The binder covered a mixed surface on an archaeal CoA-binding domain-containing protein, where a nonpolar patch of proline, leucine and isoleucine lay between a basic helix and a helix bearing acidic side chains. Every structure here was computed, and every effect came from a model's appraisal of the interface, with nothing measured.

Target sequence: MQTLKDLPQETAIEHCIEMKNIALIGISPLPESASYQDLKGMLERGYTIHLVNPSLSKRGIKILGLNVYSSMVEIEDVVEVVNLHVATEDVGKWMDDLSERMERHGDIGAIWFEPNIDPAQYLEDAYDFGWMVITEVCILSEIKKADAGHNNAEIRP

Starting minibinder, the first parent sequence: MSEKEIQKKIKDAFEELEEAQKKFESGELTSSETRDVVVAVFLELLQLLPKLPGDKSEILEVLSKMAEFIKKEAEEEEKKEKKKQ

Structure prediction before any mutation:
Amino acid sequence: MQTLKDLPQETAIEHCIEMKNIALIGISPLPESASYQDLKGMLERGYTIHLVNPSLSKRGIKILGLNVYSSMVEIEDVVEVVNLHVATEDVGKWMDDLSERMERHGDIGAIWFEPNIDPAQYLEDAYDFGWMVITEVCILSEIKKADAGHNNAEIRP
Amino acid sequence: MSEKEIQKKIKDAFEELEEAQKKFESGELTSSETRDVVVAVFLELLQLLPKLPGDKSEILEVLSKMAEFIKKEAEEEEKKEKKKQ
């Protein structure tokens, strides 16, 4: 019985949103996309975001002034949370890239599958890497929820 | 950048679109991967367009087709999200 597999998702969320070094895989340059809006919101809240999209990286296209990497192994800075914004059909190849990053750097502690992804095929592999796993909820939405609860708790100036 | 370099970049962009289309039709690329290529090339061509002297009708026609494809993909993605809710 794996300890992380039994961890309540609310607890995993609380831990993950406190880890400020995030790799966002599947960033879109289109401002109305979910990934772009999540990026914008997380940057406004002080997160350090590393962007991954091979097609944008190949062309040197920057998003909100940030460089875009072609792979996870190219990121030299620490990555604690991986936020996947790719389609379900593409998850497998990104899990391969993440496996290689874990072998070289060993710094990832969590994987966050955005709501459009069916992660079922990859859950056991993610737990075997020692990761917390979050599914079904948007990362920015959970960060905003935590901010709202935190602000309410600080009523005593 | 010289006109010759701009024309080479445009030619390479068209070849990349053709290759992506062939790979999508063969199943080598997924729909999402193909869209990523189309969006990235679309942005590149938009950046090159003001630098090209002379007749721009061919590039504008390609850009129009790419925009239509991007719009269609966005509409299909919106429908999928609605069904999941």
């Amino acid at each position: 019985m794996q300890t992380l597999k039994d961890l309540p998702q609310e607890t995993a969320i609380e831990h993950c949103i406190e880890m400020k070094n995030i790799a966002l895989i599947g960033i879109s340059p289109l401002p109305e996309s979910a990934s772009y809006q999540d990026l914008k919101g997380m940057l406004e809240r002080g997160y350090t975001i590393h962007l991954v999209n091979p097609s944008l990286s190949k062309r040197g296209i920057k998003i909100l002034g940030l460089n875009v990497y072609s792979s996870m192994v190219e990121i030299e800075d620490v990555v604690e949370v991986v936020n996947l914004h790719v389609a379900t059909e593409d998850v497998g190849k990104w899990m391969d890239d993440l496996s290689e990053r874990m072998e070289r750097h060993g710094d990832i502690g969590a994987i966050w599958f955005e709501p459009n992804i069916d992660p079922a095929q990859y859950l056991e592999d993610a737990y075997d890497f020692g990761w917390m796993v979050i599914t079904e909820v948007c990362i920015l939405s959970e960060i905003k929820k935590a901010d709202a609860g935190h602000n309410n708790a600080e009523i005593r100036p | 950048m010289s006109e010759k370099e701009i024309q080479k970049k445009i030619k390479d962009a068209f070849e990349e679109l053709e290759e992506a289309q062939k790979k999508f039709e063969s199943g080598e690329l997924t729909s999402s991967e193909t869209r990523d290529v189309v969006v990235a090339v679309f942005l590149e061509l938009l950046q090159l367009l003001p630098k090209l002297p002379g007749d721009k009708s061919e590039i504008l026609e390609v850009l129009s087709k790419m925009a239509e494809f991007i719009k269609k993909e966005a509409e299909e993605e919106e429908k999928k999200e609605k069904k999941k809710q």

Against the target, the candidate carrying p.Glu33Ala and p.Ala40Val was predicted to perform far worse than the parent sequence. Binder Glu33 had formed a salt bridge with target Lys93, despite lying near the like-charged Asp90, while Ala40 had rested against target Ser55 and Arg59. The candidate could not be placed reliably, and neither edit could be blamed alone.

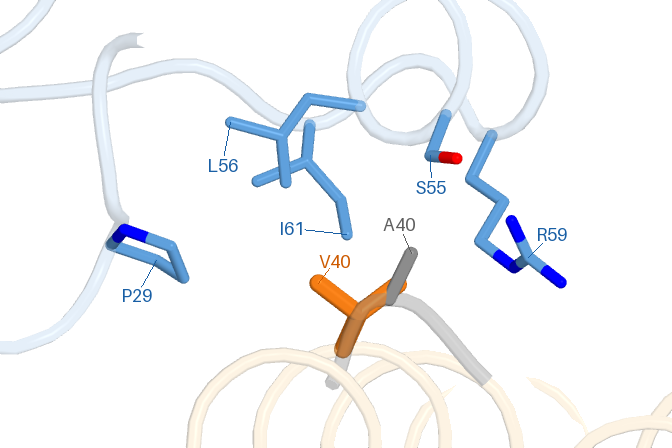
The p.Ala40Val site with target Pro29, Ser55, Leu56, Arg59 and Ile61; close-ups show the old side chain in gray, the new in orange and target residues in blue. Each close-up shows one of several predicted models, with close polar atoms joined by dashes; some don't hold up in repeat predictions, and the text doesn't count them.

With p.Ala40Leu alone, the predicted hold on the target became much looser. No dependable binding arrangement emerged, suggesting that the space between the binder's second helix and target Ser55 and Arg59 suited a methyl group but not leucine.

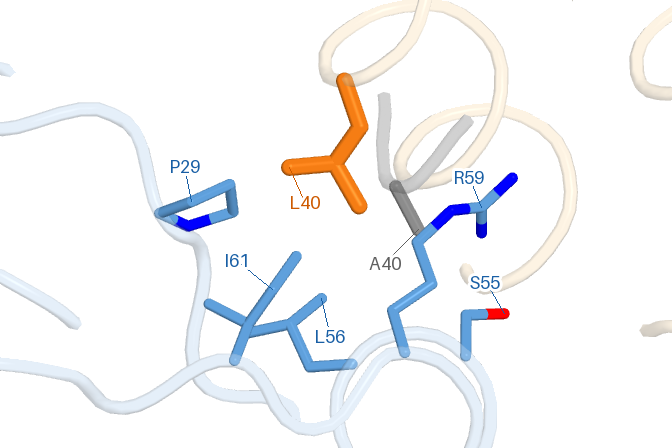
The p.Ala40Leu site with target Pro29, Ser55, Leu56, Arg59 and Ile61.

When the binder underwent p.Ala40Trp, its complex was expected to form far less readily. Its placement was again uncertain, as would follow if the bulky indole had no room where alanine had fitted.

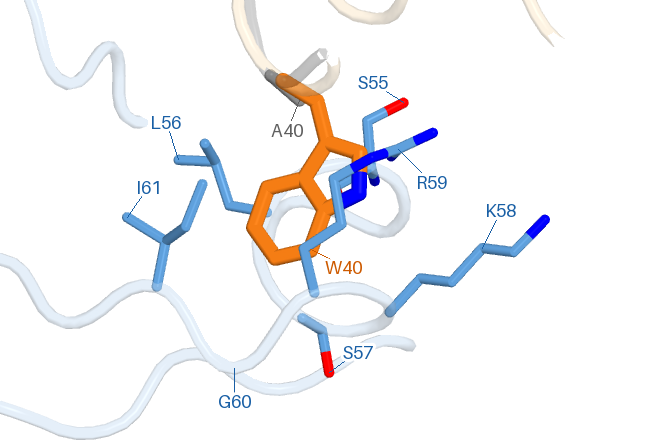
The p.Ala40Trp variant laid onto the parent's pose, with target Ser55 through Ile61.

The pairing of p.Glu33Ala and p.Glu44Leu performed far worse in prediction and yielded no trustworthy complex. Both edits removed carboxylates from the second helix that had formed salt bridges, Glu33 with target Lys93 and Glu44 with target Arg59. Their separate costs were unknown.

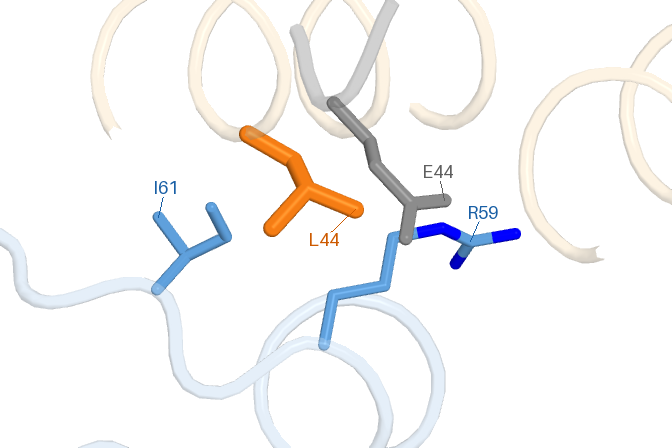
The p.Glu44Leu site with target Arg59 and Ile61.

The edits p.Ser32Glu and p.Ala40Ser greatly loosened the modelled hold, leaving the binder's position unresolved. Binder Ser32 had grazed target Ala87, Glu89 and Asp90, where another acid might be repelled. Serine at position 40 might also have been costly, putting a hydroxyl into a close fit.

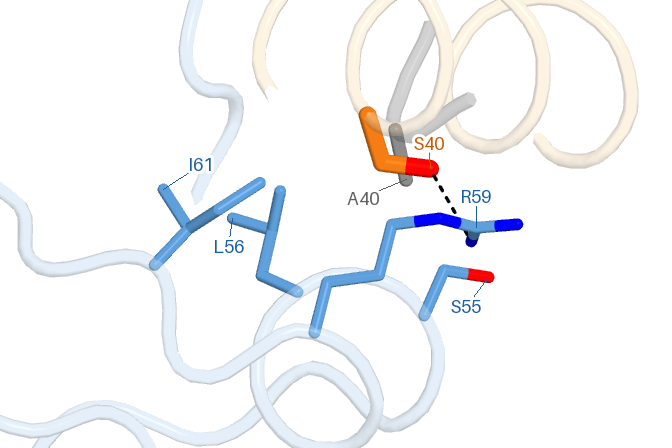
The p.Ala40Ser site with target Ser55, Leu56, Arg59 and Ile61.

With p.Glu16Asn and p.Val39Gln, the complex was predicted to form much less readily. Glu16, on the binder's first helix, had paired with target Lys58 and Arg59, and Val39 had lain against target Pro29 and Leu30. No convincing pose remained, perhaps because neutral, polar amides replaced neither the charge nor the nonpolar surface.

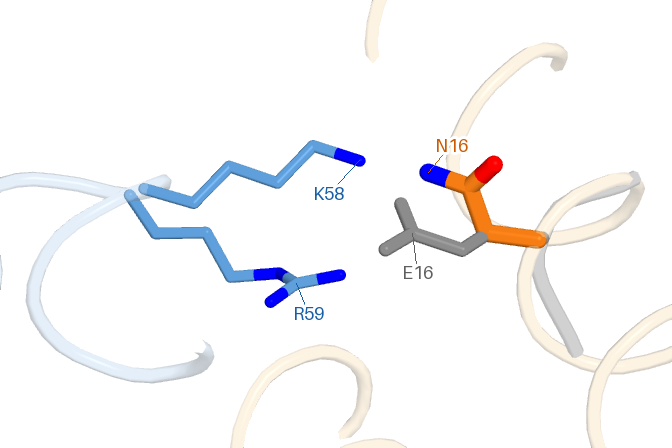
The p.Glu16Asn variant laid onto the parent's pose, with target Lys58 and Arg59.

The candidate with p.Thr30Val and p.Val41Ala was computed to fare far worse, without a settled orientation. Thr30, in a binder loop, had leaned on target Glu89 and hydrogen-bonded to Asp90, whereas Val41 had only brushed target Arg59. Valine kept threonine's shape without its hydroxyl, a plausible but unisolated cause.

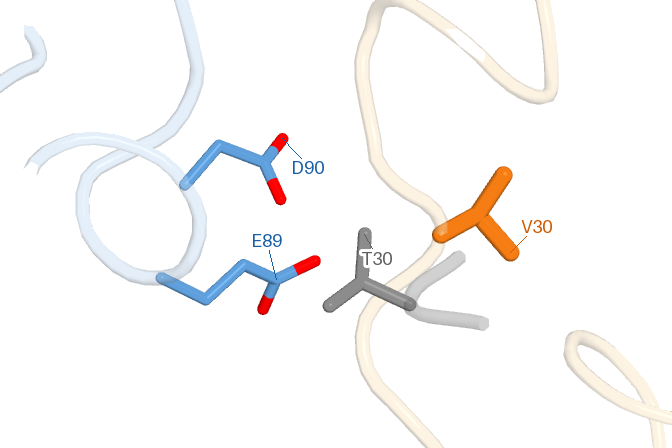
The p.Thr30Val variant laid onto the parent's pose, with target Glu89 and Asp90.

After p.Val37Ile and p.Leu43Arg, the predicted grip was far looser and the docking unreliable. Binder Val37 had scarcely reached target Ser55, but Leu43 had covered target Pro29 and Ile61. A charge on that nonpolar patch seemed the likelier difficulty.

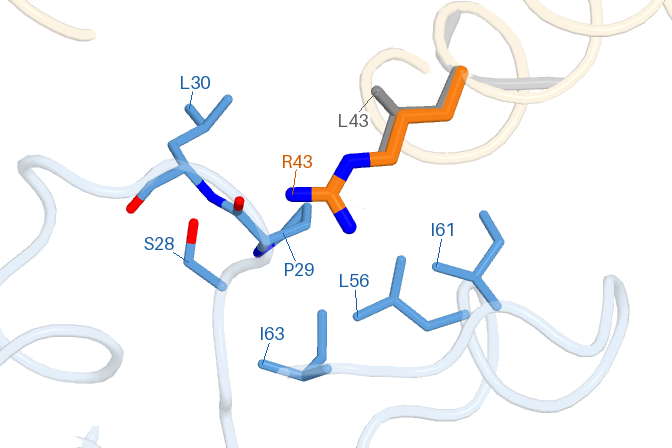
The p.Leu43Arg variant laid onto the parent's pose, with target Ser28, Pro29, Leu30, Leu56, Ile61 and Ile63.

A binder bearing p.Thr30Lys and p.Val39Ile was expected to associate far less readily, and no credible complex was found. Lysine might have complemented target Glu89 and Asp90, but it removed threonine's short hydrogen-bonding group. Isoleucine may separately have crowded target Pro29 and Leu30.

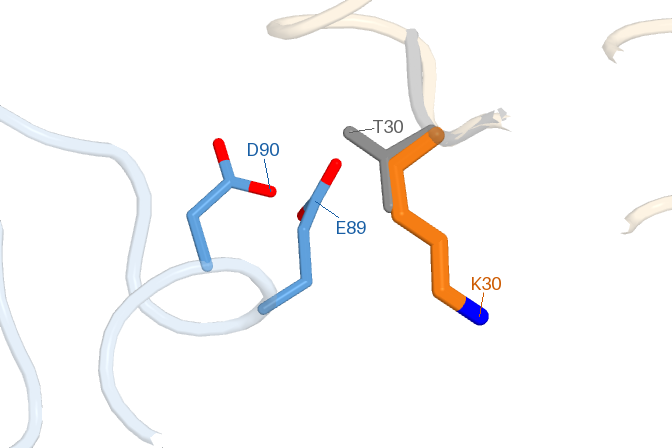
The p.Thr30Lys site with target Glu89 and Asp90.

Combining p.Thr30Ile with p.Glu33Gln gave a far poorer predicted performance and an indeterminate pose. Glutamine removed the like charge beside target Asp90, but also the salt bridge to Lys93, while isoleucine could not hydrogen-bond to Asp90. The parent sequence was still the starting design.

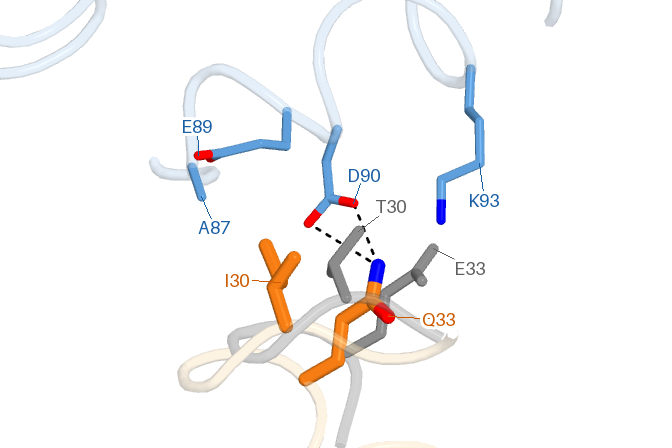
The p.Glu33Gln and p.Thr30Ile sites with target Ala87, Glu89, Asp90 and Lys93.

The edits p.Asp36Ser and p.Lys84Arg tightened the predicted hold. Binder Asp36 had merely skirted target Asn53 and Ser55, whereas serine hydrogen-bonded to Asn53. Near the end of the third helix, Lys84 had bonded to the backbone of target Asn116; arginine instead formed salt bridges with target Asp38 and Glu114 and lay against Cys138. Binder Ser32 also gained a hydrogen bond to target Asp90. Either edit could have helped, and both entered the parent sequence.

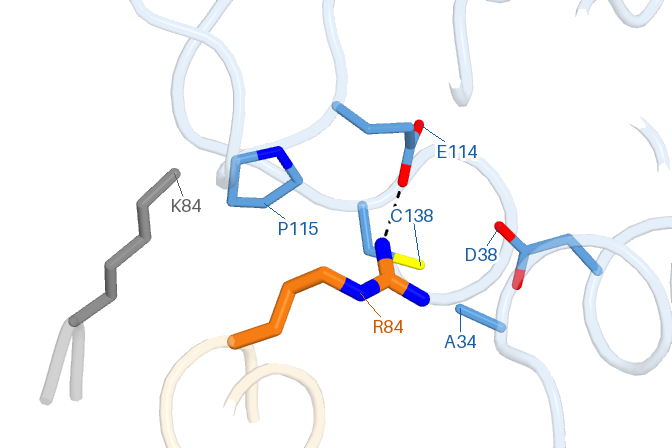
The p.Lys84Arg site, the old binder laid onto the new pose, with target Ala34, Asp38, Glu114, Pro115 and Cys138.

With p.Leu43Val and p.Met66Ala added, the complex was predicted to form more readily. Valine retained leucine's contacts with target Pro29 and Ile61, and position 66, in the binder's third helix, made no lasting target contact before or after. The contacts did not explain the gain. Both edits were carried forward.

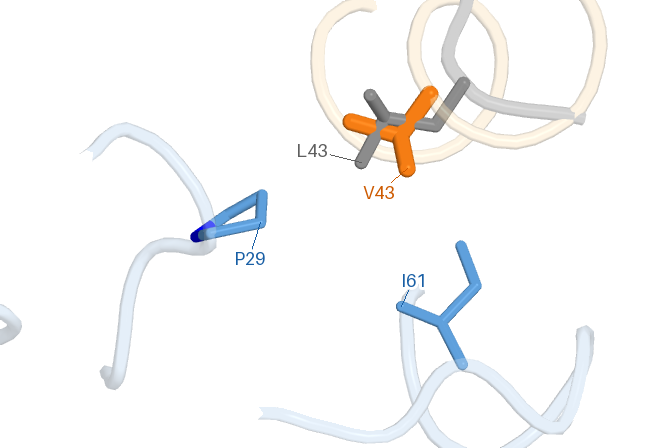
The p.Leu43Val site with target Pro29 and Ile61.

The candidate with p.Ser32Ala and p.Val39Ala was predicted to perform far worse than this parent sequence. Binder Ser32 had hydrogen-bonded to target Asp90 and, through a backbone interaction, to Glu89; alanine made only glancing contact. Ala39 still met target Pro29 and Leu30, and binder Phe42 now reached Leu30, but binder Glu77 came close to the like-charged target Glu89. Lost hydrogen bonds and thinner packing could both have contributed.

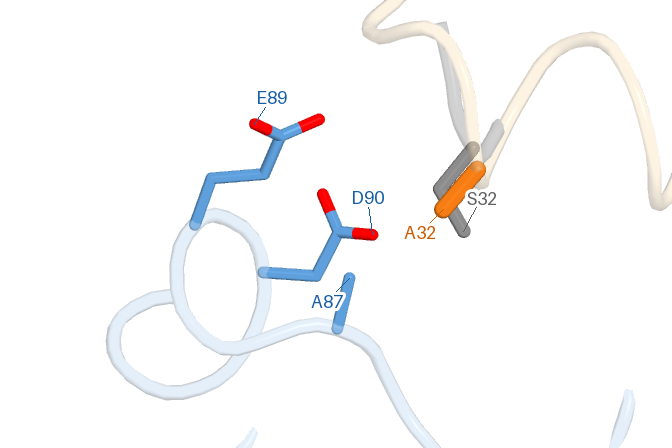
The p.Ser32Ala site with target Ala87, Glu89 and Asp90.

The single edit p.Glu16Asp made the modelled hold tighter. Aspartate kept the salt bridges to target Lys58 and Arg59 while giving up glutamate's packing against Arg59, and binder Arg84 settled against target Asn116. The shorter acid may have seated the binder better, and it joined the parent sequence.

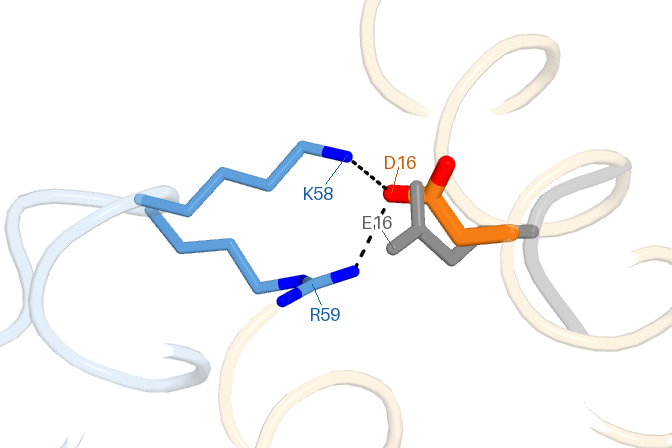
The p.Glu16Asp site with target Lys58 and Arg59.

Given p.Thr30Tyr and p.Ser31Asn, the binder was expected to form its complex less readily. Tyrosine still touched target Glu89 but lacked the hydrogen bond to Asp90, and position 31 lost its faint contact with Glu89. Binder Ser32 traded its backbone bond with Glu89 for a side-chain one, Glu33 no longer rested on target Asp90, and Ser36 released target Asn53. The larger side chains had apparently disturbed neighboring interactions.

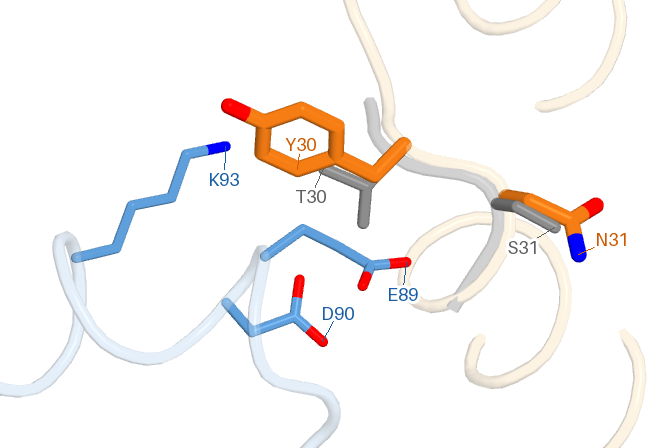
The p.Thr30Tyr and p.Ser31Asn sites with target Glu89, Asp90 and Lys93.

Against the target, the p.Glu44Phe candidate was predicted to perform on par with the parent sequence. Phenylalanine lay against target Arg59 without the former salt bridge, binder Asp16 gained packing with target Lys58, and binder Arg84 left target Asn116. An aromatic face beside arginine may have offset the lost charge pair. Glu44 was retained.

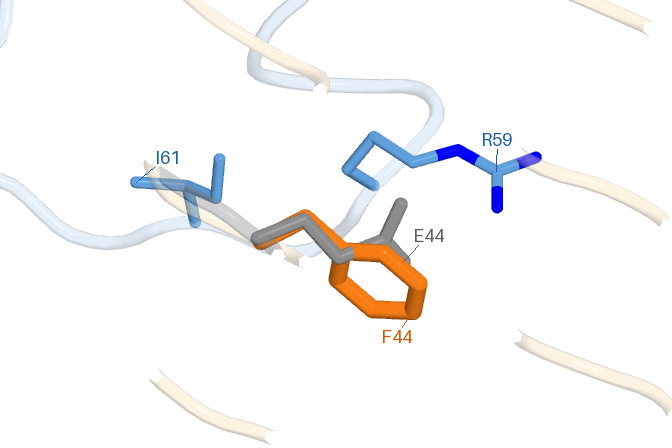
The p.Glu44Phe site with target Arg59 and Ile61.

The best design overall therefore carried p.Glu16Asp, p.Asp36Ser, p.Leu43Val, p.Met66Ala and p.Lys84Arg. It was predicted to bind far better than the starting design, with a confidently modelled interface.

Final sequence: MSEKEIQKKIKDAFEDLEEAQKKFESGELTSSETRSVVVAVFVELLQLLPKLPGDKSEILEVLSKAAEFIKKEAEEEEKKEKKRQ

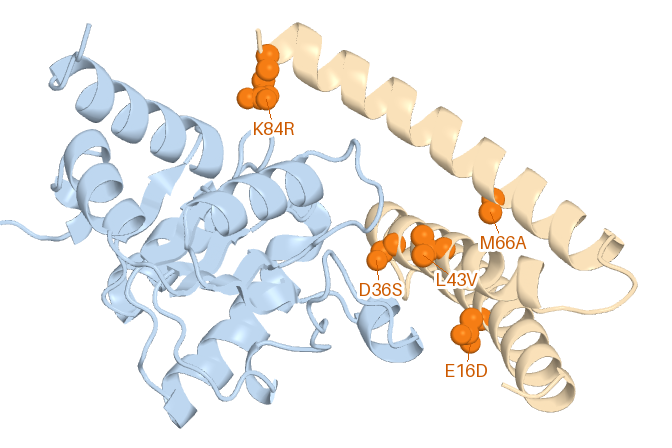
The whole final complex, with the target in pale blue, the binder in pale orange and side chains differing from the start as orange spheres.

At the center of the interface, the predictions favored compact nonpolar binder residues: Val39 against target Pro29 and Leu30, Val43 against Pro29 and Ile61, and Ala40 against Ser55 and Leu56. Beside target Lys58 and Arg59 they favored a short acid at binder position 16, while position 44 accepted glutamate or phenylalanine.

Facing target Glu89 and Asp90, the favored designs had small hydroxyl residues, Thr30 and Ser32, with Glu33 reaching target Lys93. Binder Ser36, bonded to target Asn53, arrived together with Arg84, which ended against target Pro115 and Asn116 without its earlier salt bridges. The clearest thing to avoid was bulk at position 40. On the weaker evidence of paired edits, the predictions also disfavored a charge at 43 and replacement of Thr30, Ser32, Glu33 or Val39.